# Tuning a minibinder against a bacterial dUTPase

The starting design was a 75-residue minibinder set against deoxyuridine 5'-triphosphate nucleotidohydrolase (dUTPase) from Alphaproteobacteria. All structures and binding effects described here were predicted from computer-built interfaces, and none was measured.

Target sequence: MLKIIIEKVSRSENFQIPKYHSENSSGLDIVADIKDPVNLNQNEIFLVPTGIRLKIPRGYEGQVRPRSGLALNHGITILNSPGTIDSDYRGEVKVILINHFSKKFTIKPKMRIGQIVFAPIVKVQLQLGDVNIFETKRSSKGFGSTGLE

Starting binder: RRALAYDENGEIDRVMLRDLAAWVAENPDLVASFPYARPDDDDDDDGLDDLPDGDQAYFIAVIEAFLRELARRQQ

Computed backbone of the complex, before any changes:
């Protein structure tokens, strides 16, 4: 099981370490670390503090993803979703919420506002070439290569 | 100009997407210059790590810079 160091930067005495919602959940629930409710009007962006910092091991990334219920029912998404957290990021994790709906949405303290999914990354070396060598040859042969020339 | 949103301490804490986008468009060189400052990587660091990394770090840096600019304009 991958181990990730988490640091509390929340000033709340009731801070709780993020947890998976259920055994088969792919993401850790992330809550708003705010003192007072915040109203988010249509097309407003709020950079929601979470009260945590992470040390993600090299070879992995975190992804900040929206909650489907907030998106479907309230038009609340995450502006930069999937918000990649690289292994060298040491700042506070923040959730960049945006409200797409005309009705305002109220973000409350400790409200679940998103999730973090962790995934291995694959580094690649690109090689210049013709990605359609096989398809290009078939396309050329399909119209001109059968003796219609 | 759209009305600004303030918290209980009088600090700007919300921005309209349109205003952020307009500011970014008006300040392309500044926005492109935002590196995520970080400690040295002890694996293969050669001093080139000041460039923007990752979606999260870059987006936060840009938005926080805009919030600071809005605060500066209030003074």
């Amino acid at each position: 099981m991958l181990k990730i160091i988490i640091e509390k930067v929340s000033r709340s005495e009731n801070f709780q370490i993020p947890k998976y919602h259920s055994e088969n959940s792919s993401g850790l629930d992330i809550v708003a670390d705010i003192k007072d409710p915040v109203n988010l009007n249509q097309n407003e962006i709020f950079l929601v503090p979470t009260g945590i910092r992470l040390k993600i091991p090299r070879g992995y990334e975190g992804q900040v993803r929206p909650r489907s219920g907030l998106a479907l029912n309230h038009g609340i998404t995450i502006l930069n979703s999937p918000g990649t957290i690289d292994s060298d990021y040491r700042g506070e994790v923040k959730v960049i919420l945006i409200n797409h709906f005309s009705k305002k949405f109220t973000i409350k303290p400790k409200m679940r506002i998103g999730q973090i999914v962790f995934a291995p990354i694959v580094k690649v070396q690109l090689q210049l070439g013709d990605v359609n060598i096989f398809e290009t040859k078939r396309s050329s042969k399909g119209f001109g290569s059968t003796g219609l020339e | 100009r759209r009305a600004l949103a303030y918290d209980e301490n009088g600090e700007i804490d919300r921005v309209m997407l349109r205003d952020l986008a307009a500011w970014v468009a008006e300040n392309p060189d500044l926005v492109a210059s935002f590196p995520y400052a970080r400690p040295d990587d002890d694996d293969d660091d050669d001093g080139l790590d000041d460039l923007p990394d990752g979606d999260q770090a870059y987006f936060i840096a840009v938005i926080e810079a805009f919030l600071r600019e809005l605060a500066r304009r209030q003074q």

The binder sat on two neighboring patches. Its loop from D13 to M16, with L17 in helix 1, followed the target's strands around N43 to F46, held by backbone hydrogen bonds and side-chain packing. Its helix 3, from D55 to E64, lay across the target's L47, L79, T84, Y89, K94 and I96. Each candidate was compared with the parent sequence, meaning the best design up to that point.

## 1. I60Q

With I60Q, predicted affinity fell sharply. In helix 3, the binder's I60 had packed against the target's L47 and K94, whereas the glutamine version could not be placed reliably. Isoleucine suits both leucine and the hydrocarbon stem of lysine, so a polar amide probably matched this patch less well. The swap was dropped.

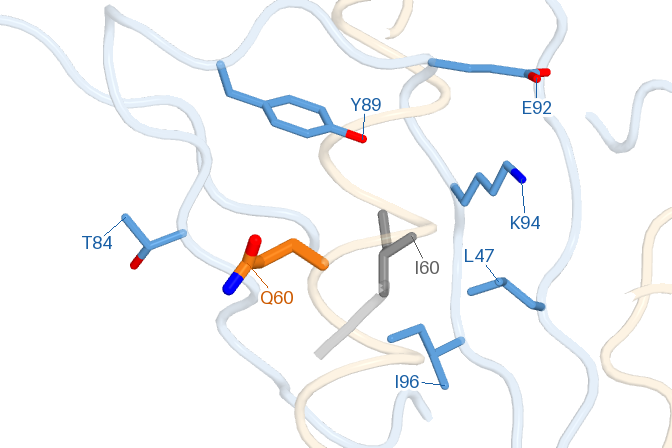
I60Q laid onto the earlier pose near target L47, Y89 and K94, with the old side chain gray, the new one orange and target residues blue. In every panel, a dashed line is a polar contact in that particular model; the text counts only contacts that most of the models share.

## 2. M16F, Y36E and D53L

The candidate combining M16F, Y36E and D53L ranked far worse and was discarded. All three were binder loop positions: M16 had rested on the target's N43 and E44, Y36 on its Y89, and D53 near its acidic D86 and D88. No trustworthy pose emerged. Losing the contact between tyrosines may have mattered, but no swap could be blamed individually.

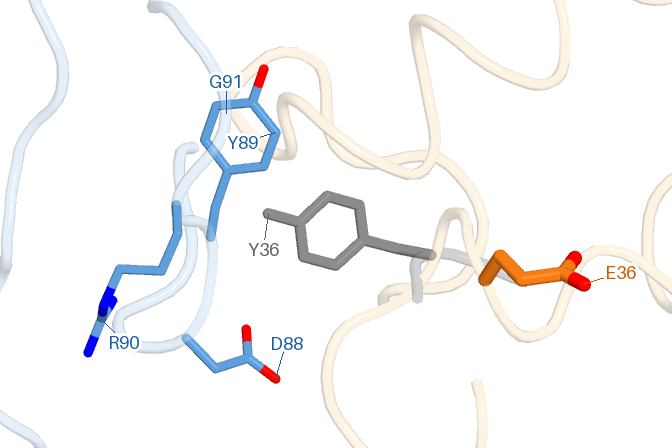
Y36E laid onto the earlier pose, beside target D88, Y89 and R90.

## 3. E8R, R14T and L17E

Together, E8R, R14T and L17E were predicted to bind much more weakly, and the binder's placement became uncertain. Its E8 had been near the like-charged target D36, R14 had spread over target V38, L40 and F46, and L17 had covered target I45 and I98. Any benefit of reversing the first charge may have been swamped by disturbing the two packing residues. The parent sequence stood.

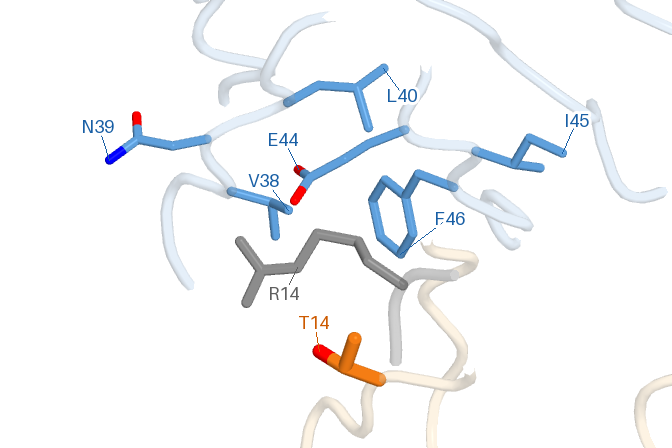
R14T with target V38, N39, L40 and F46.

## 4. M16D

M16D raised predicted affinity. The binder's loop methionine had touched the target's N43 and E44, while aspartate touched only N43. Elsewhere, binder I63 gained packing on target L47. A short polar residue may suit this polar spot, and aspartate often stabilizes the start of a helix, here helix 1, though the contacts did not establish either explanation. This candidate became the parent sequence.

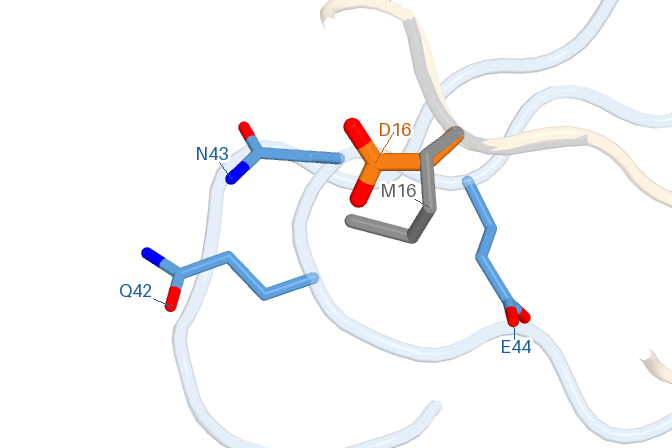
M16D beside target Q42, N43 and E44.

## 5. A37S

A37S left the ranking essentially unchanged. Neither alanine nor serine at this binder loop position kept a lasting contact with the target, so the added hydroxyl apparently had nothing to engage. Alanine was retained.

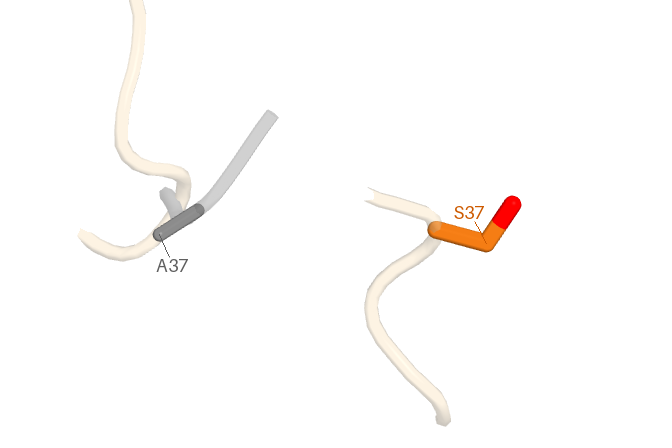
A37S with the old binder laid onto the new pose and no target residue close enough to draw.

## 6. D55I

Predicted affinity fell with D55I. The binder's D55, in helix 3, had packed on the target's T84, but isoleucine only grazed N80, T84 and D86. Next door, binder Q56 lost its packing on target Y89. A branched hydrophobic residue seemed a poor match for this polar loop and may have unsettled its neighbor. The swap was not kept.

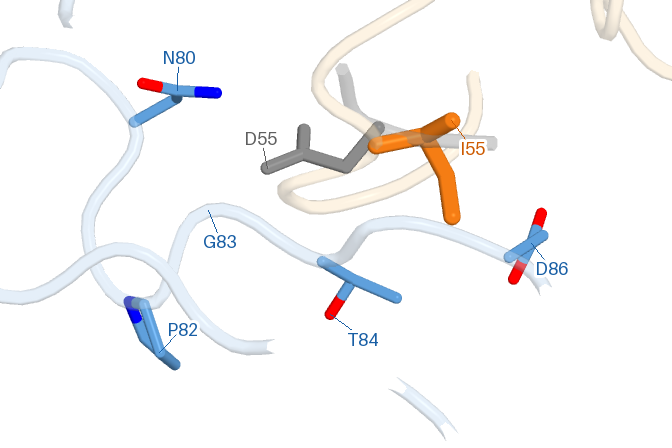
D55I facing target N80, T84 and D86.

## 7. Q56R

The Q56R candidate was predicted to bind far more weakly and had no dependable pose. The binder's Q56 had tied helix 3 to the target through a backbone hydrogen bond with T84, a hydrogen bond to the K94 backbone, and packing on I85 and Y89. Arginine is longer and charged, and its side chain cannot accept hydrogen bonds, so it probably could not reproduce that fit. Glutamine stayed.

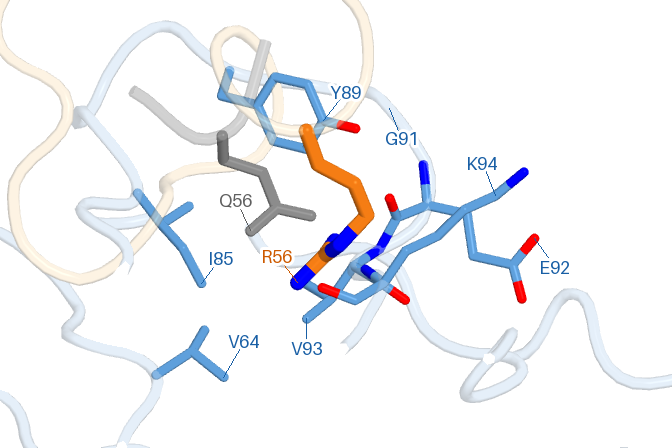
Q56R laid onto the earlier pose among target I85, Y89 and K94.

## 8. D53N

D53N made no appreciable difference to predicted affinity. The binder's loop aspartate had only brushed the target's D86 in the parent sequence, and asparagine packed against it. Removing a negative charge beside an acidic residue looks attractive, but any repulsion here was apparently minor. The parent sequence was unchanged.

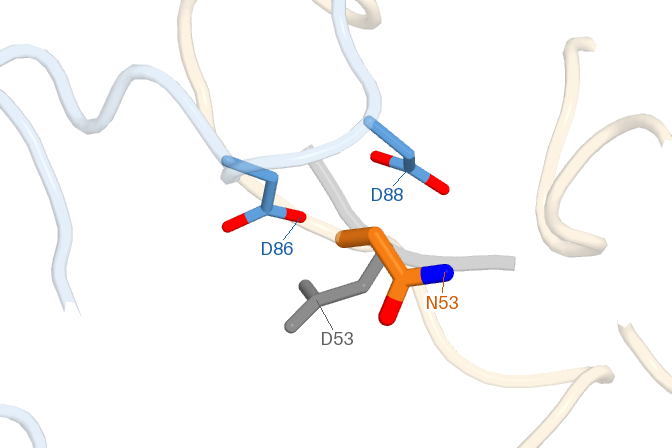
D53N next to target D86 and D88.

## 9. D55S

D55S ranked worse. Serine kept the helix 3 contact with the target's T84 and added a hydrogen bond to its D86, yet binder Q56 lost packing on target I85 and Y89. As with isoleucine, the cost appeared at the neighboring residue, suggesting that aspartate helped to position Q56. The swap was rejected despite its new hydrogen bond.

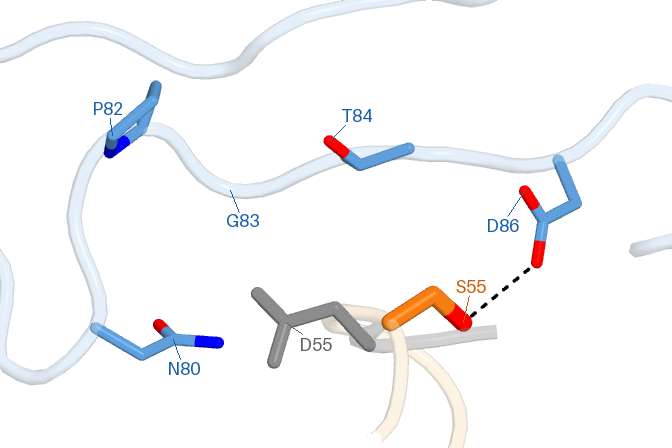
D55S with target G83, T84 and D86.

## 10. V15T, L17S and R18L

Predicted affinity dropped steeply when V15T, L17S and R18L were combined. The binder's V15 had packed on and backbone-bonded to target I45, L17 had covered target I45 and I98, and R18 had skimmed target N43. The candidate could not be positioned with confidence and was set aside. Small hydroxyl-bearing residues plausibly left the isoleucines poorly covered, although the three effects could not be separated.

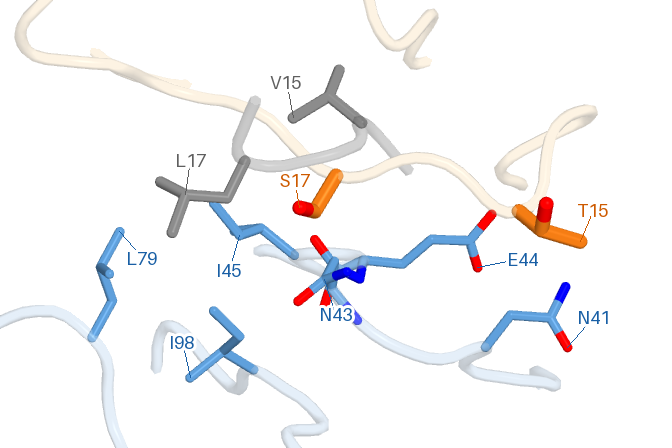
L17S and V15T laid onto the earlier pose near target N43, I45 and I98.

## 11. R14I

R14I ranked far worse, with no reliable pose. The binder's loop arginine had packed along the target's V38, L40 and F46 while hydrogen-bonding to the N39 backbone. Isoleucine might seem natural for such hydrophobic company, but it lacks both the reach and the polar tip. The similarly short threonine in candidate 3 was consistent with that reading. Arginine remained.

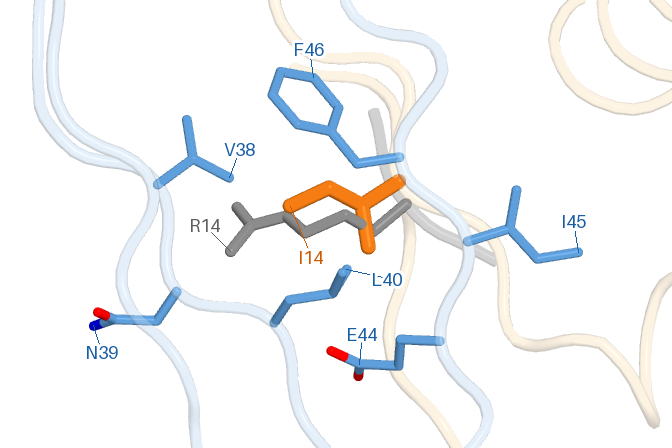
R14I against target V38, N39, L40 and F46.

## 12. L17R

With L17R, the binder was predicted to bind more tightly. Arginine preserved leucine's backbone hydrogen bond with the target's N43 and its packing on I45 and I98, then added packing and another hydrogen bond to N43. Binder R18 also settled onto N43, while binder D16 lost that contact. Arginine's long stem probably stood in for leucine while its tip served the polar surroundings. This became the new parent sequence.

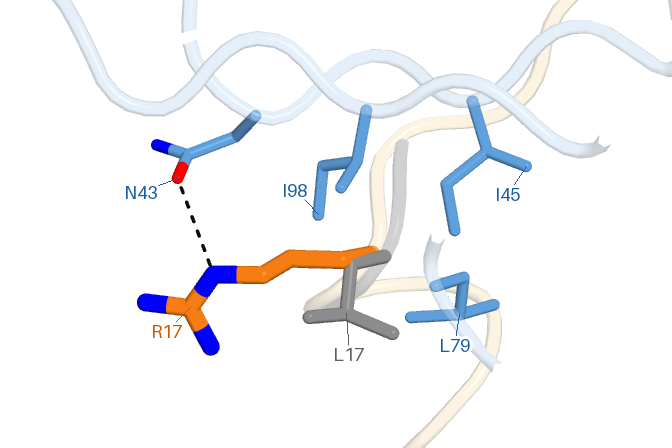
L17R with target N43, I45 and I98.

## 13. I60Q

I60Q, now in a parent sequence carrying M16D and L17R, lowered predicted affinity, though less severely than before. Glutamine still packed on the target's K94 and hydrogen-bonded to Y89 and the backbones of E92 and K94, but gave up isoleucine's contact with L47. Binder Q56 gained a hydrogen bond to target N80 and lost packing on Y89, and binder R18 left target N43. The extra polar bonds apparently could not repay the lost packing, so isoleucine stayed.

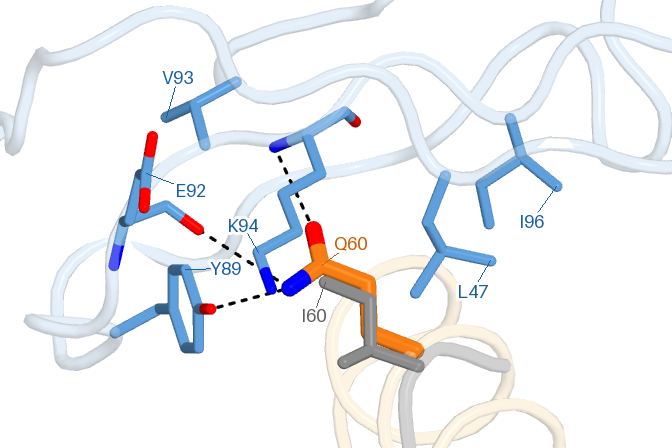
I60Q among target L47, Y89, E92 and K94.

## 14. R17Q, R18K and D55T

The combination of R17Q, R18K and D55T was predicted to bind more weakly. In helix 1, Q17 kept the backbone bond and packing but lost arginine's additional hydrogen bond to the target's N43, which K18 scarcely reached. In helix 3, T55 only grazed target T84 and its surroundings, and binder Q56 again lost target Y89. That echoed the other swaps at 55, but either region could have contributed. None of the three was kept.

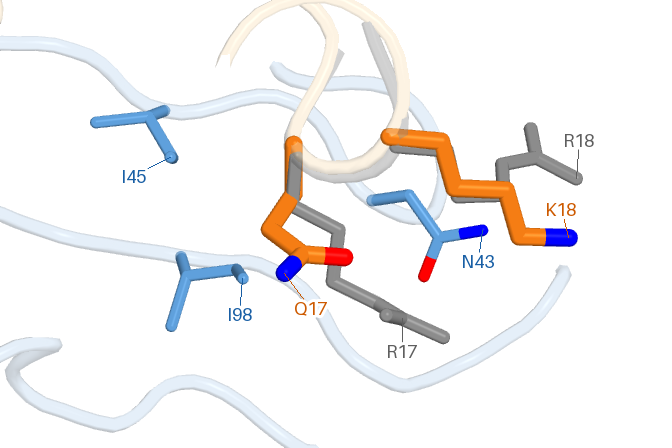
R17Q and R18K near target N43, I45 and I98.

## 15. A5S, P52G and A57G

Predicted affinity rose with A5S, P52G and A57G. The binder's loop residue A5 had hardly touched the target's E44, whereas serine hydrogen-bonded to it, and binder R14 gained packing there too. Binder P52, in a loop, and A57, in helix 3, had both packed on target Y89. Their glycine replacements only brushed target D88 and Y89, respectively. The serine bond is a plausible source of the gain, but the glycines could have helped, been neutral or been a tolerated cost. All three were carried forward.

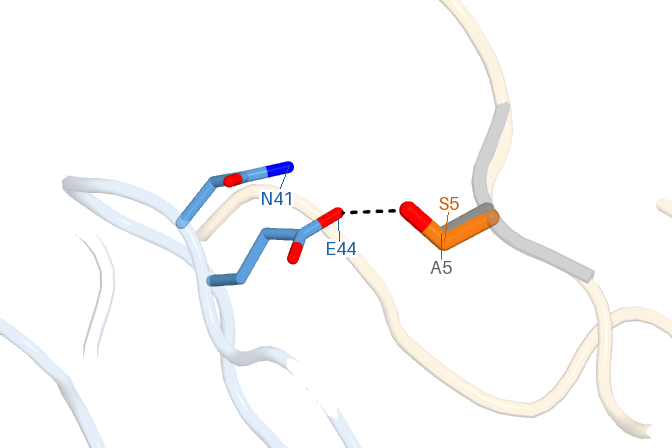
A5S beside target N41 and E44.

## 16. E8D

E8D ranked about level with the parent sequence. Shortening this binder loop residue left a negative charge near the target's D36, so the electrostatics probably changed little. Glutamate was retained.

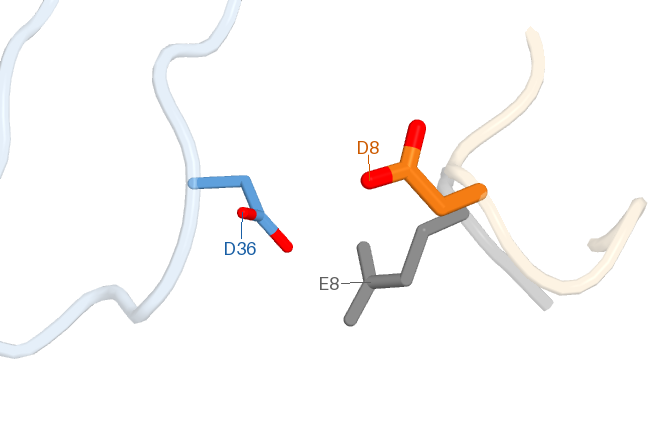
E8D near target D36.

## The resulting design

The best design was candidate 15, carrying A5S, M16D, L17R, P52G and A57G. It ranked far better than the starting design, and its interface was predicted with confidence.

Final binder: RRALSYDENGEIDRVDRRDLAAWVAENPDLVASFPYARPDDDDDDDGLDDLGDGDQGYFIAVIEAFLRELARRQQ

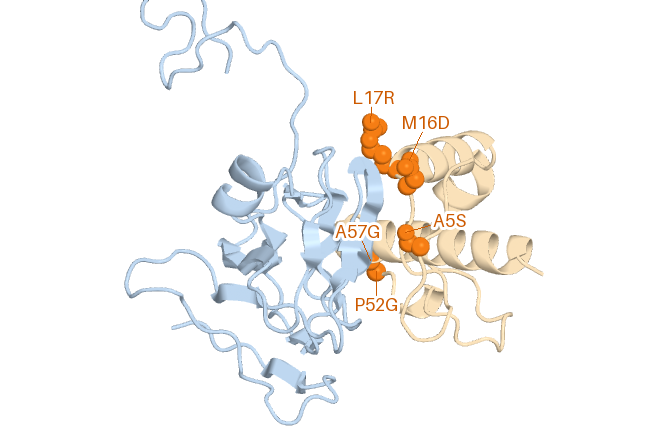
The whole final complex, with the target pale blue, the binder pale orange and side chains that differ from the start as orange spheres.

## What this target wants from a binder

Along the target's strands, the predictions favored backbone pairing with N43 and I45, supported by long side chains that both pack and hydrogen-bond. Binder R14 did this over target V38, N39, L40 and F46, and binder R17 over target N43, I45 and I98. Aspartate was preferred to methionine at binder position 16. Serine at 5 reached target E44, though it was never tested alone.

On helix 3, the predictions favored aspartate at 55 against target T84, glutamine at 56 against target I85, Y89 and the K94 backbone, and hydrophobic isoleucine at 60 against target L47. Binder F59 and I63 added nonpolar packing and E64 formed a salt bridge with target K94, but these three were never swapped.

The predictions argued against a short branched residue at binder position 14, arginine at 56, glutamine at 60, and replacements at 55 that loosened Q56 from target Y89. Conservative swaps at 8, 37 and 53 offered little. New hydrogen bonds accompanied higher predicted affinity in some candidates, but did not compensate where binder Q56 or position 60 lost packing.